The surface this nanobody covers is a mostly helical patch near the N-terminus of a BrnT family toxin from an Omnitrophica bacterium, where charged side chains lie among hydrophobic ones. The structures and binding effects described here are a prediction model's presumably sensible guesses, and none has been measured.

The target sequence is: MRIKGFDWNRWNIEHIDRHSVTPQEVEEACYNQPISRKTKNGLYIVYGQTDAGRYLFIVVRYNPQGIVYVITARIMTKKEQIYYHKRR

The starting nanobody is: QVQLQESGGGLVQPGGSLRLSCAASGSTSSIAIEGWYRQDPGKGRELVALITKGGGLVYAGSVKGRFTISRDNAKNTVYLEMSSLKPEDTAVYYCNAFVRIAEEVFEDFWGQGTQVTVSS

Predicted structure:
């Protein structure tokens, strides 16, 4: 998955804000040694760390132009952090 | 209901600076995002900058590095500090509040607008 940009709107910005995640942190995590996997419905799960070291679990809709729509973002669970470290 | 009052607009020379203010009153605890938009005559409003309740910031590409949005929670006031102003920044600037009114339902509230004119 090659990300060229992000489709931010007030709805997805507000949604991740409820998880104490900012758009900048999502972008950092998506470019900093990310691990991704594709879901059945064509969504992608992105695991990554922010510049400050926060472990983020990010769900995006990817399009052929490389623009992602962020559906949600939150801190990884402990199991997700183990998964991330094993595969990065 | 949320009421927004802009101030700080005016006439300034290219390269100059202005600070816009937006005082919010009413049911301000439900505001999820505050921001600034601007509008030329005959065109739609375009995003300038947003600030979230959690402090997240978003800027339009055309103003990044020149404009700064900030908030003083004690005063319920959002600021737009504009520097290196260009004639292209001439517009009416509107403050906006994106307010949660129910689960997954939001409503926009707008100020009356303040004119910024950048001209020699």
């Amino acid at each position: 998955m090659r990300i060229k940009g992000f489709d931010w709107n007030r709805w997805n910005i507000e949604h991740i804000d409820r998880h104490s995640v900012t758009p900048q942190e999502v972008e950092e995590a998506c470019y900093n040694q990310p691990i991704s996997r594709k879901t059945k419905n064509g969504l992608y799960i992105v695991y990554g760390q922010t510049d400050a070291g926060r472990y983020l679990f990010i769900v995006v809709r990817y399009n052929p132009q490389g623009i992602v729509y962020v559906i949600t973002a939150r801190i990884m669970t402990k199991k997700e952090q183990i998964y991330y470290h094993k595969r990065r | 209901q949320v009421q927004l009052q802009e101030s700080g607009g005016g006439l300034v020379q290219p390269g100059g600076s202005l600070r816009l203010s937006c005082a919010a009153s009413g049911s301000t605890s439900s505001i999820a995002i505050e921001g600034w938009y601007r509008q030329d005559p005959g065109k739609g409003r375009e995003l300038v900058a947003l600030i979230t309740k959690g402090g997240g910031l978003v800027y339009a590409g055309s103003v990044k590095g020149r404009f700064t949005i900030s908030r003083d929670n004690a005063k319920n006031t959002v600021y737009l500090e504009m520097s290196s102003l260009k004639p292209e920044d001439t517009a009416v600037y509107y403050c906006n509040a994106f307010v949660r009114i129910a689960e997954e339902v939001f409503e926009d509230f707008w100020g009356q607008g303040t004119q910024v004119t950048v001209s020699s």

Residues are numbered sequentially along each chain, without an antibody numbering scheme. The patch includes the target's Arg10, Trp11, Ile13, Glu14, Asp17 and Arg18. Every mutation is in the binder, and each step is compared with the current lead, the best design so far.

What happens with Thr52→Arg in CDR2 and Arg100→Ile in CDR3? The variant ranks far lower, and the starting design stays. Thr52 hydrogen-bonds to the target's Asp17, while Arg100 forms a salt bridge with Glu14 but sits near the like-charged Arg18. The variant has no reliable binding pose, and this step cannot apportion the blame.

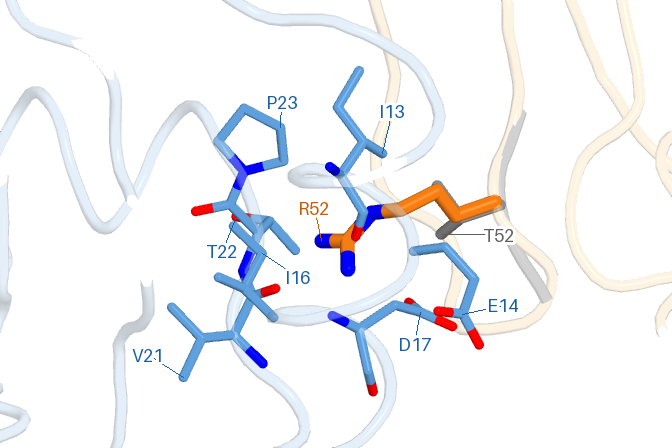
Thr52→Arg laid onto the earlier pose near the target's Ile13, Glu14 and Asp17, with the old side chain gray, the new one orange and target residues blue. Each close-up shows one of several predicted models, with close polar atoms joined by dashes; a bond that most other predictions lack is treated as absent in the text.

How does Phe98→Thr in CDR3 fare? It is inferior by the score and is dropped. The phenylalanine ring lies against the target's Arg10 and Trp11, a broad surface that a short, polar threonine probably cannot cover. The model no longer places the binder with confidence.

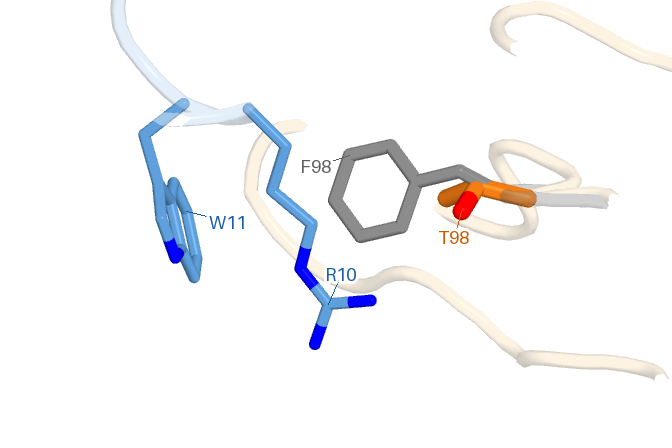
Phe98→Thr beside the target's Arg10 and Trp11.

What do Gly54→His and Val58→Tyr do in CDR2? Predicted affinity rises, and the pair becomes the current lead. Gly54 offers the target's Asp17 only a backbone hydrogen bond, whereas histidine rests against that residue and hydrogen-bonds to both its side chain and backbone. Tyr58 keeps valine's contact with Ile13 and also reaches Trp8. Elsewhere, the binder's Tyr37 gains a hydrogen bond to Arg10, and its Leu50 packs against the same arginine. Either mutation, or both, may be responsible.

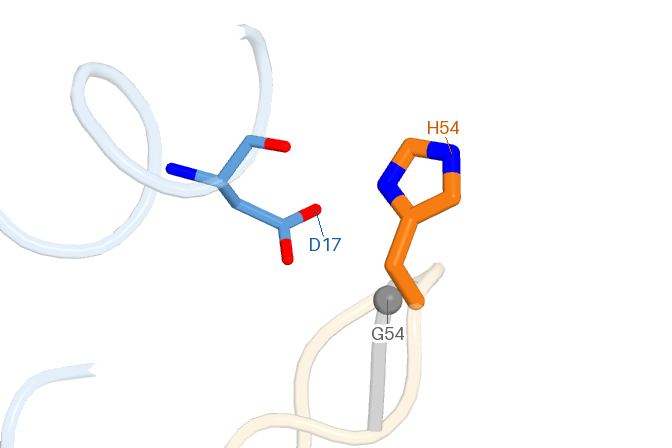
Gly54→His beside the target's Asp17.

Does Ile33→Leu in CDR1 make a difference? The ranking hardly moves, so isoleucine stays. Leucine, which branches farther from the backbone, still touches the target's Arg10 and Glu14 but leaves Ile13. The binder's Tyr37 and Asn96 also lose their hydrogen bonds to Arg10, apparently at little net cost.

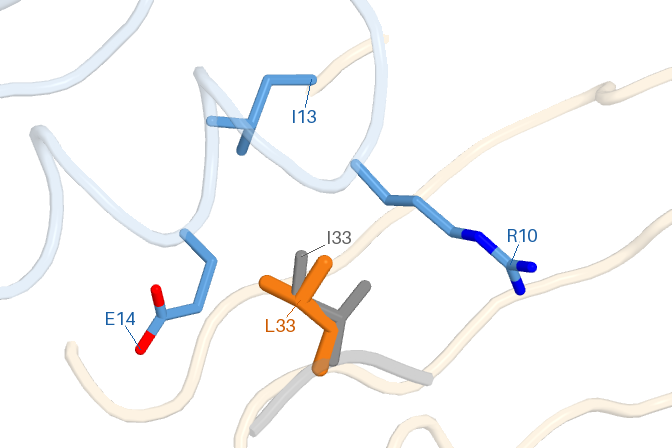
Ile33→Leu with the target's Arg10, Ile13 and Glu14.

What comes of Asn96→Asp and Glu104→Asp in CDR3? The pair scores about level with the current lead and is not kept. Asp96 turns a hydrogen bond with the target's Arg10 into a salt bridge, and the shorter Asp104 preserves the salt bridge with Arg18. Arg10 already pairs with the binder's Asp108, so a second acid may have little to add.

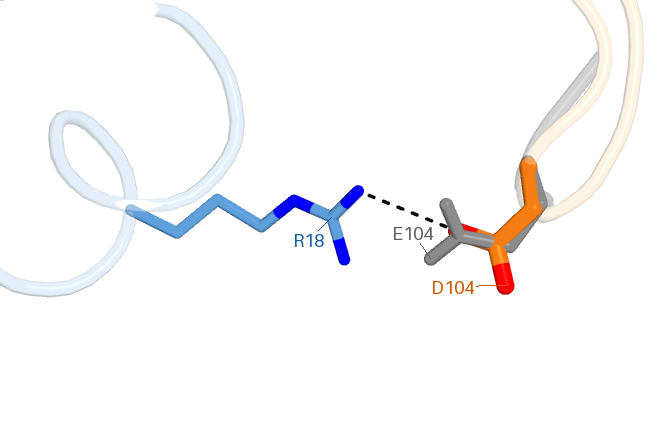
Glu104→Asp beside the target's Arg18.

And Ala102→Gly, also in CDR3? It ranks higher and is carried forward. Neither residue makes a lasting contact with the target, so the contacts do not explain the gain. Glycine allows more backbone angles and might let the loop settle more comfortably.

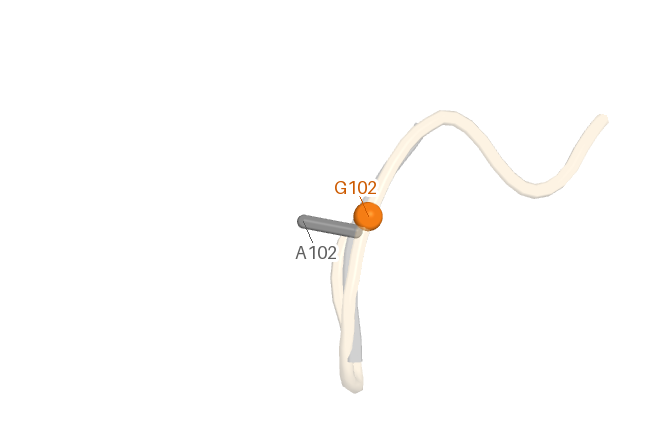
Ala102→Gly, with no target residue near enough to be drawn.

How does Tyr58→Arg in CDR2 compare? Predicted affinity is essentially unchanged, and tyrosine remains. Arginine's long chain keeps the packing on the target's Trp8 and Ile13, reaches Pro23 and forms a salt bridge with Glu27, while the binder's Tyr37 loses its hydrogen bond to Arg10. The changes may offset each other, and a ring does not seem essential here.

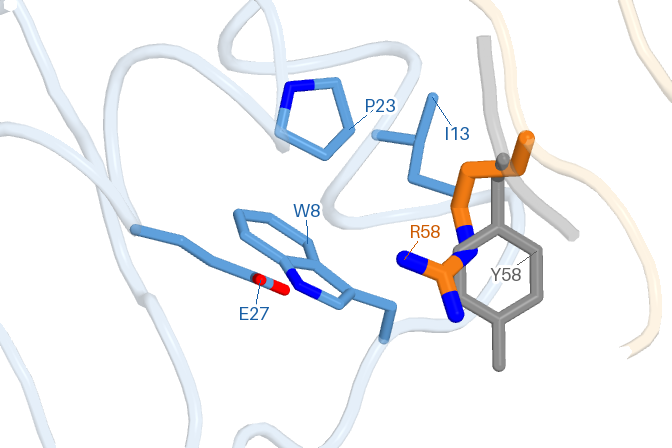
Tyr58→Arg among the target's Trp8, Ile13, Pro23 and Glu27.

What follows from Gly56→Ser in the same loop? The variant is superior by the score and becomes the current lead. Glycine only grazes the target's Asp17 and Thr22, but serine, whose hydroxyl suits a carboxylate, hydrogen-bonds to Asp17. The binder's Tyr58 now touches Pro23 and its Phe98 touches Glu14, while His54 loses its bond to the Asp17 backbone and Asn96 its bond to Arg10. The benefit may come from this resettling as much as from the new bond.

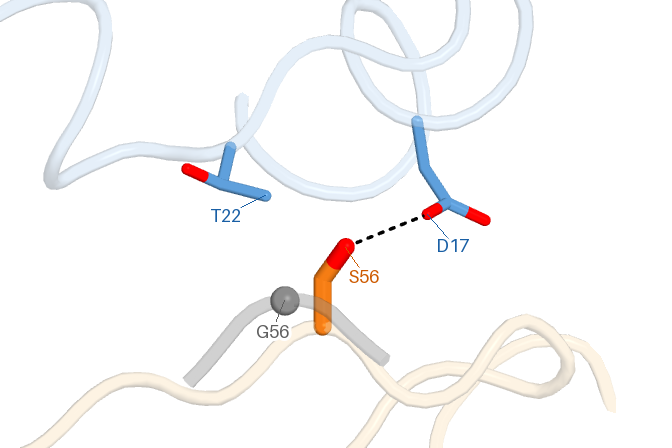
Gly56→Ser near the target's Asp17 and Thr22.

What about Ile33→Met in CDR1 with Asp108→Ala in CDR3? Predicted affinity falls steeply, and both are discarded. Methionine keeps isoleucine's contacts with the target's Arg10, Ile13 and Glu14. Alanine, however, gives up aspartate's salt bridge and packing with Arg10 and scarcely reaches it. The lost charge pair is the likelier cause, though neither mutation is tested alone.

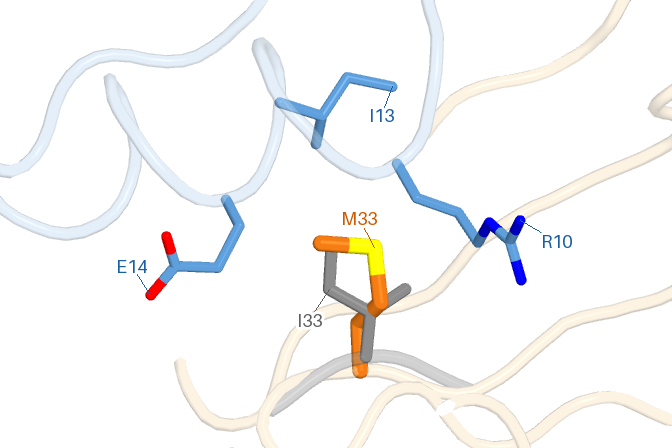
Ile33→Met with the target's Arg10, Ile13 and Glu14.

Where do Lys53→Ser and His54→Ser in CDR2 leave the design? It ranks lower, so the current lead holds. Position 53 has no steady target contact with either residue. Ser54 still hydrogen-bonds to the target's Asp17 but lacks histidine's packing against it. That missing contact may matter, as may removing lysine's positive charge near an acidic patch.

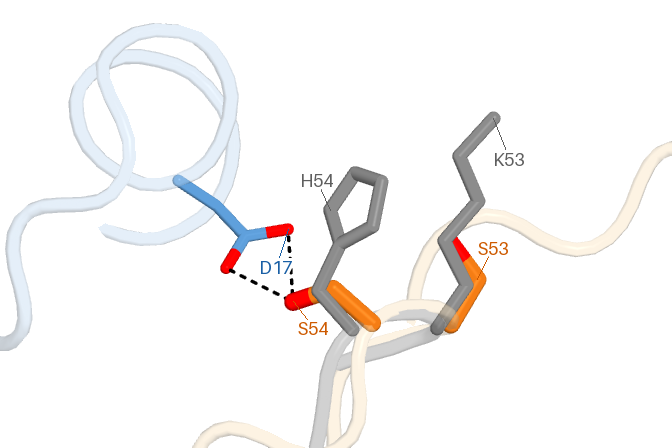
His54→Ser and Lys53→Ser, shown with the target's Asp17.

What does Thr52→Arg do by itself? It is far inferior by the score and is rejected. Threonine's hydrogen bond and close fit with the target's Asp17 give way to a pose the model cannot settle. Opposite charges might seem a natural match, but arginine is probably too long for this spot. This mutation alone could account for the first step's result.

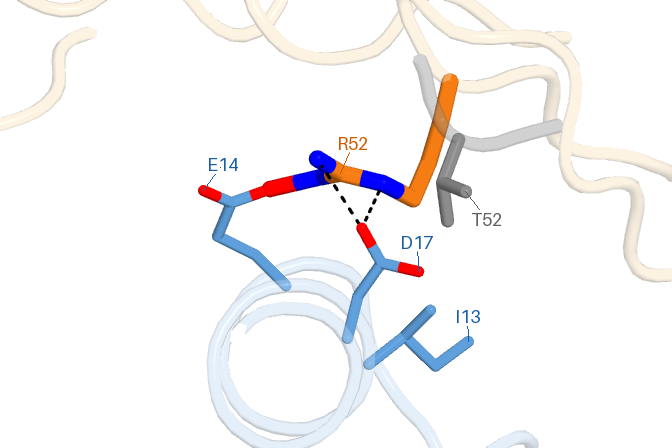
Thr52→Arg near the target's Ile13, Glu14 and Asp17.

How does CDR3 take Phe98→Asn? Predicted affinity falls, and phenylalanine stays. The ring spans the target's Arg10, Trp11 and Glu14, whereas asparagine touches only Arg10. New packing of the binder's Ala32 on Glu14 and its Arg100 on Arg18 does not make up the difference. Together with the threonine result, this suggests that position 98 needs a large nonpolar face.

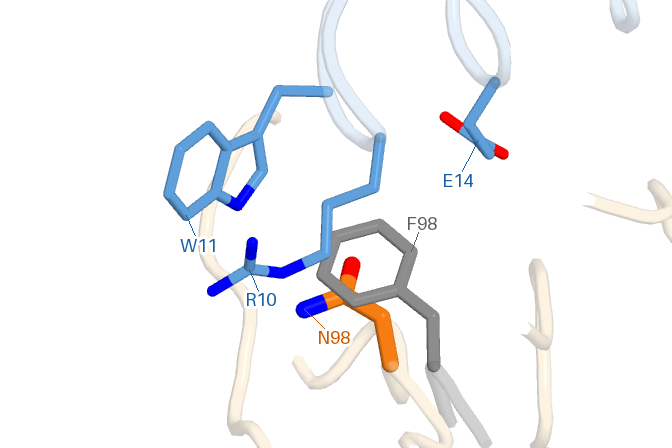
Phe98→Asn with the target's Arg10, Trp11 and Glu14.

What results from Tyr58→Pro in CDR2 and Asp108→Tyr in CDR3? The design ranks much lower and is set aside. With Tyr58's packing on the target's Trp8, Ile13 and Pro23 removed, along with Asp108's salt bridge to Arg10, no trustworthy pose emerges. Proline may also distort the backbone, so either mutation could be the cause.

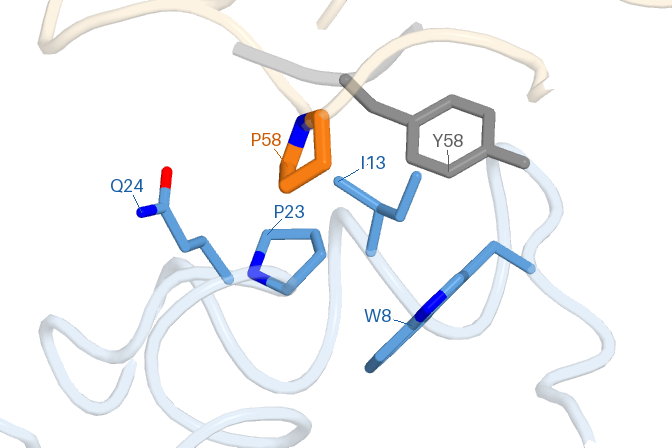
Tyr58→Pro laid onto the earlier pose near the target's Trp8, Ile13, Pro23 and Gln24.

Does Ala32→Ser in CDR1 matter? Predicted affinity rises, and serine joins the current lead. Both residues only brush the target's Glu14, so the contacts offer no clear reason. A hydroxyl may simply be more at home than a methyl group beside a carboxylate.

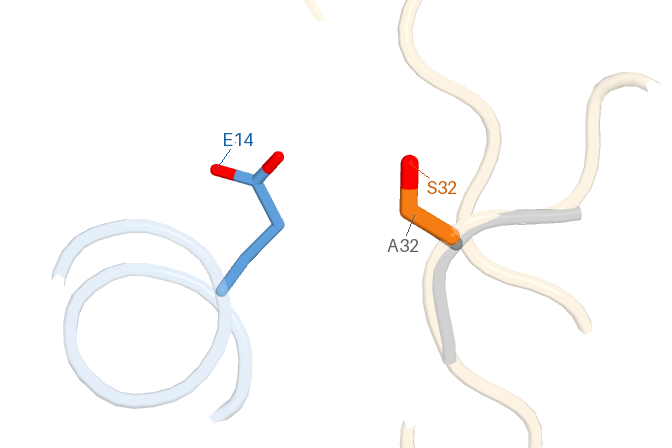
Ala32→Ser beside the target's Glu14.

What if Ile33→Leu in CDR1 comes with Leu50→Ile in CDR2? The combination ranks higher, and both are kept. Leu33 again holds the target's Arg10 and Glu14 and lets go of Ile13, but Ile50 now touches Ile13 while retaining the old contact with Arg10. Since Leu33 alone was neutral in an earlier design, the two shapes may complement each other, although Ile50 is never tested separately.

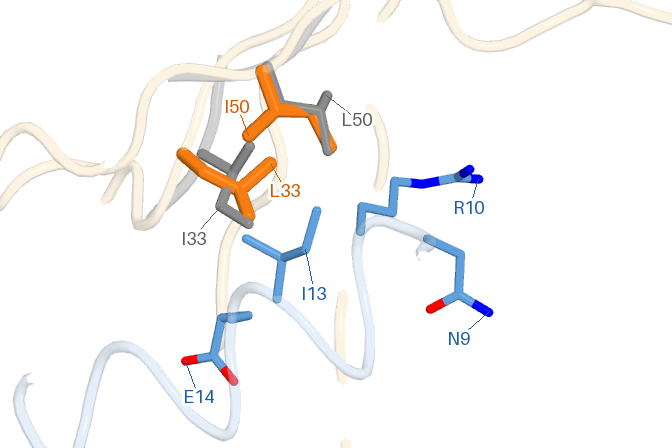
Ile33→Leu and Leu50→Ile with the target's Asn9, Arg10, Ile13 and Glu14.

How do Tyr58→Trp in CDR2 and Arg100→Lys in CDR3 compare? They roughly tie with the current lead and are not adopted. Tryptophan's larger ring covers the same Trp8, Ile13 and Pro23 on the target. Lysine loses arginine's packing on Arg18 yet keeps a positive charge near it, and the binder's Phe106 slips off Trp11. The pair reaches nothing new, which may explain the tie.

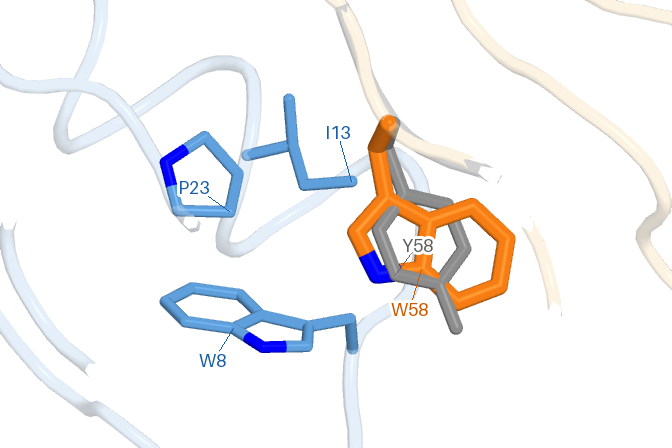
Tyr58→Trp with the target's Trp8, Ile13 and Pro23.

What is the effect of Phe106→Leu in CDR3? The score is about the same, so phenylalanine remains. Leucine packs against the target's Trp11 and Glu14 as the ring does, suggesting that hydrophobic bulk is enough here. The binder's Ser32 gains a hydrogen bond to Glu14 and its Asp108 packs on Arg10, while Tyr37 loses its bond to that arginine.

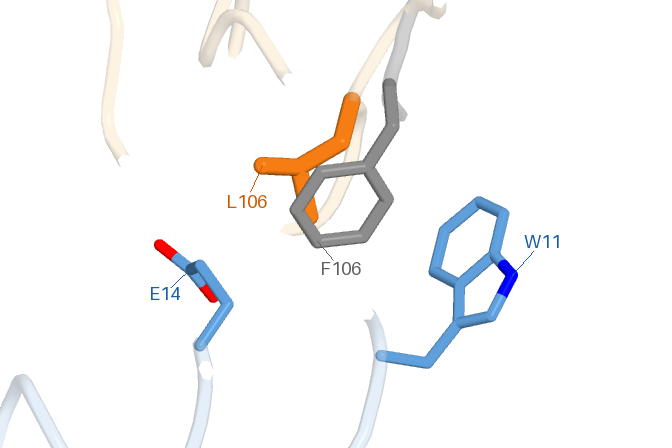
Phe106→Leu beside the target's Trp11 and Glu14.

The best design overall carries Ala32→Ser, Ile33→Leu, Leu50→Ile, Gly54→His, Gly56→Ser, Val58→Tyr and Ala102→Gly. It ranks far above the start, and its interface is predicted with confidence.

Its sequence is: QVQLQESGGGLVQPGGSLRLSCAASGSTSSISLEGWYRQDPGKGRELVAIITKHGSLYYAGSVKGRFTISRDNAKNTVYLEMSSLKPEDTAVYYCNAFVRIGEEVFEDFWGQGTQVTVSS

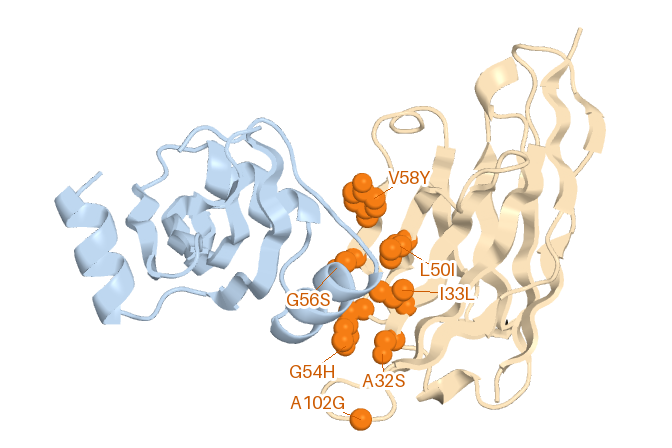
The final complex, with the target pale blue, the binder pale orange and side chains that differ from the start as orange spheres.

What, then, does this target want from a binder? The predictions favor surrounding its Arg10 with an acid at binder position 108, a hydrogen bond from framework Tyr37, and nonpolar packing from Leu33, Ile50 and Phe98. Phe98 also covers the target's Trp11 and Glu14, helped by a hydrophobic residue at 106, either phenylalanine or leucine. The target's Asp17 suits a compact threonine at 52 and a histidine at 54, each packing and hydrogen-bonding. Its Trp8, Ile13 and Pro23 suit a large side chain at 58, where tyrosine, arginine and tryptophan fare similarly. Glycine at 102 and serine at 32 and 56 are also favored, with Ser32 resting on Glu14 and Ser56 on Thr22 in the final model.

The predictions argue against arginine at 52 and small polar residues at 98. Less certainly, because these mutations come in pairs, they disfavor losing the acid at 108, proline at 58 and serines at 53 and 54. Extra salt bridges from positions 58 and 96 bring no predicted gain, so a snug fit around the target's Arg10 and Asp17 looks more valuable than added charge.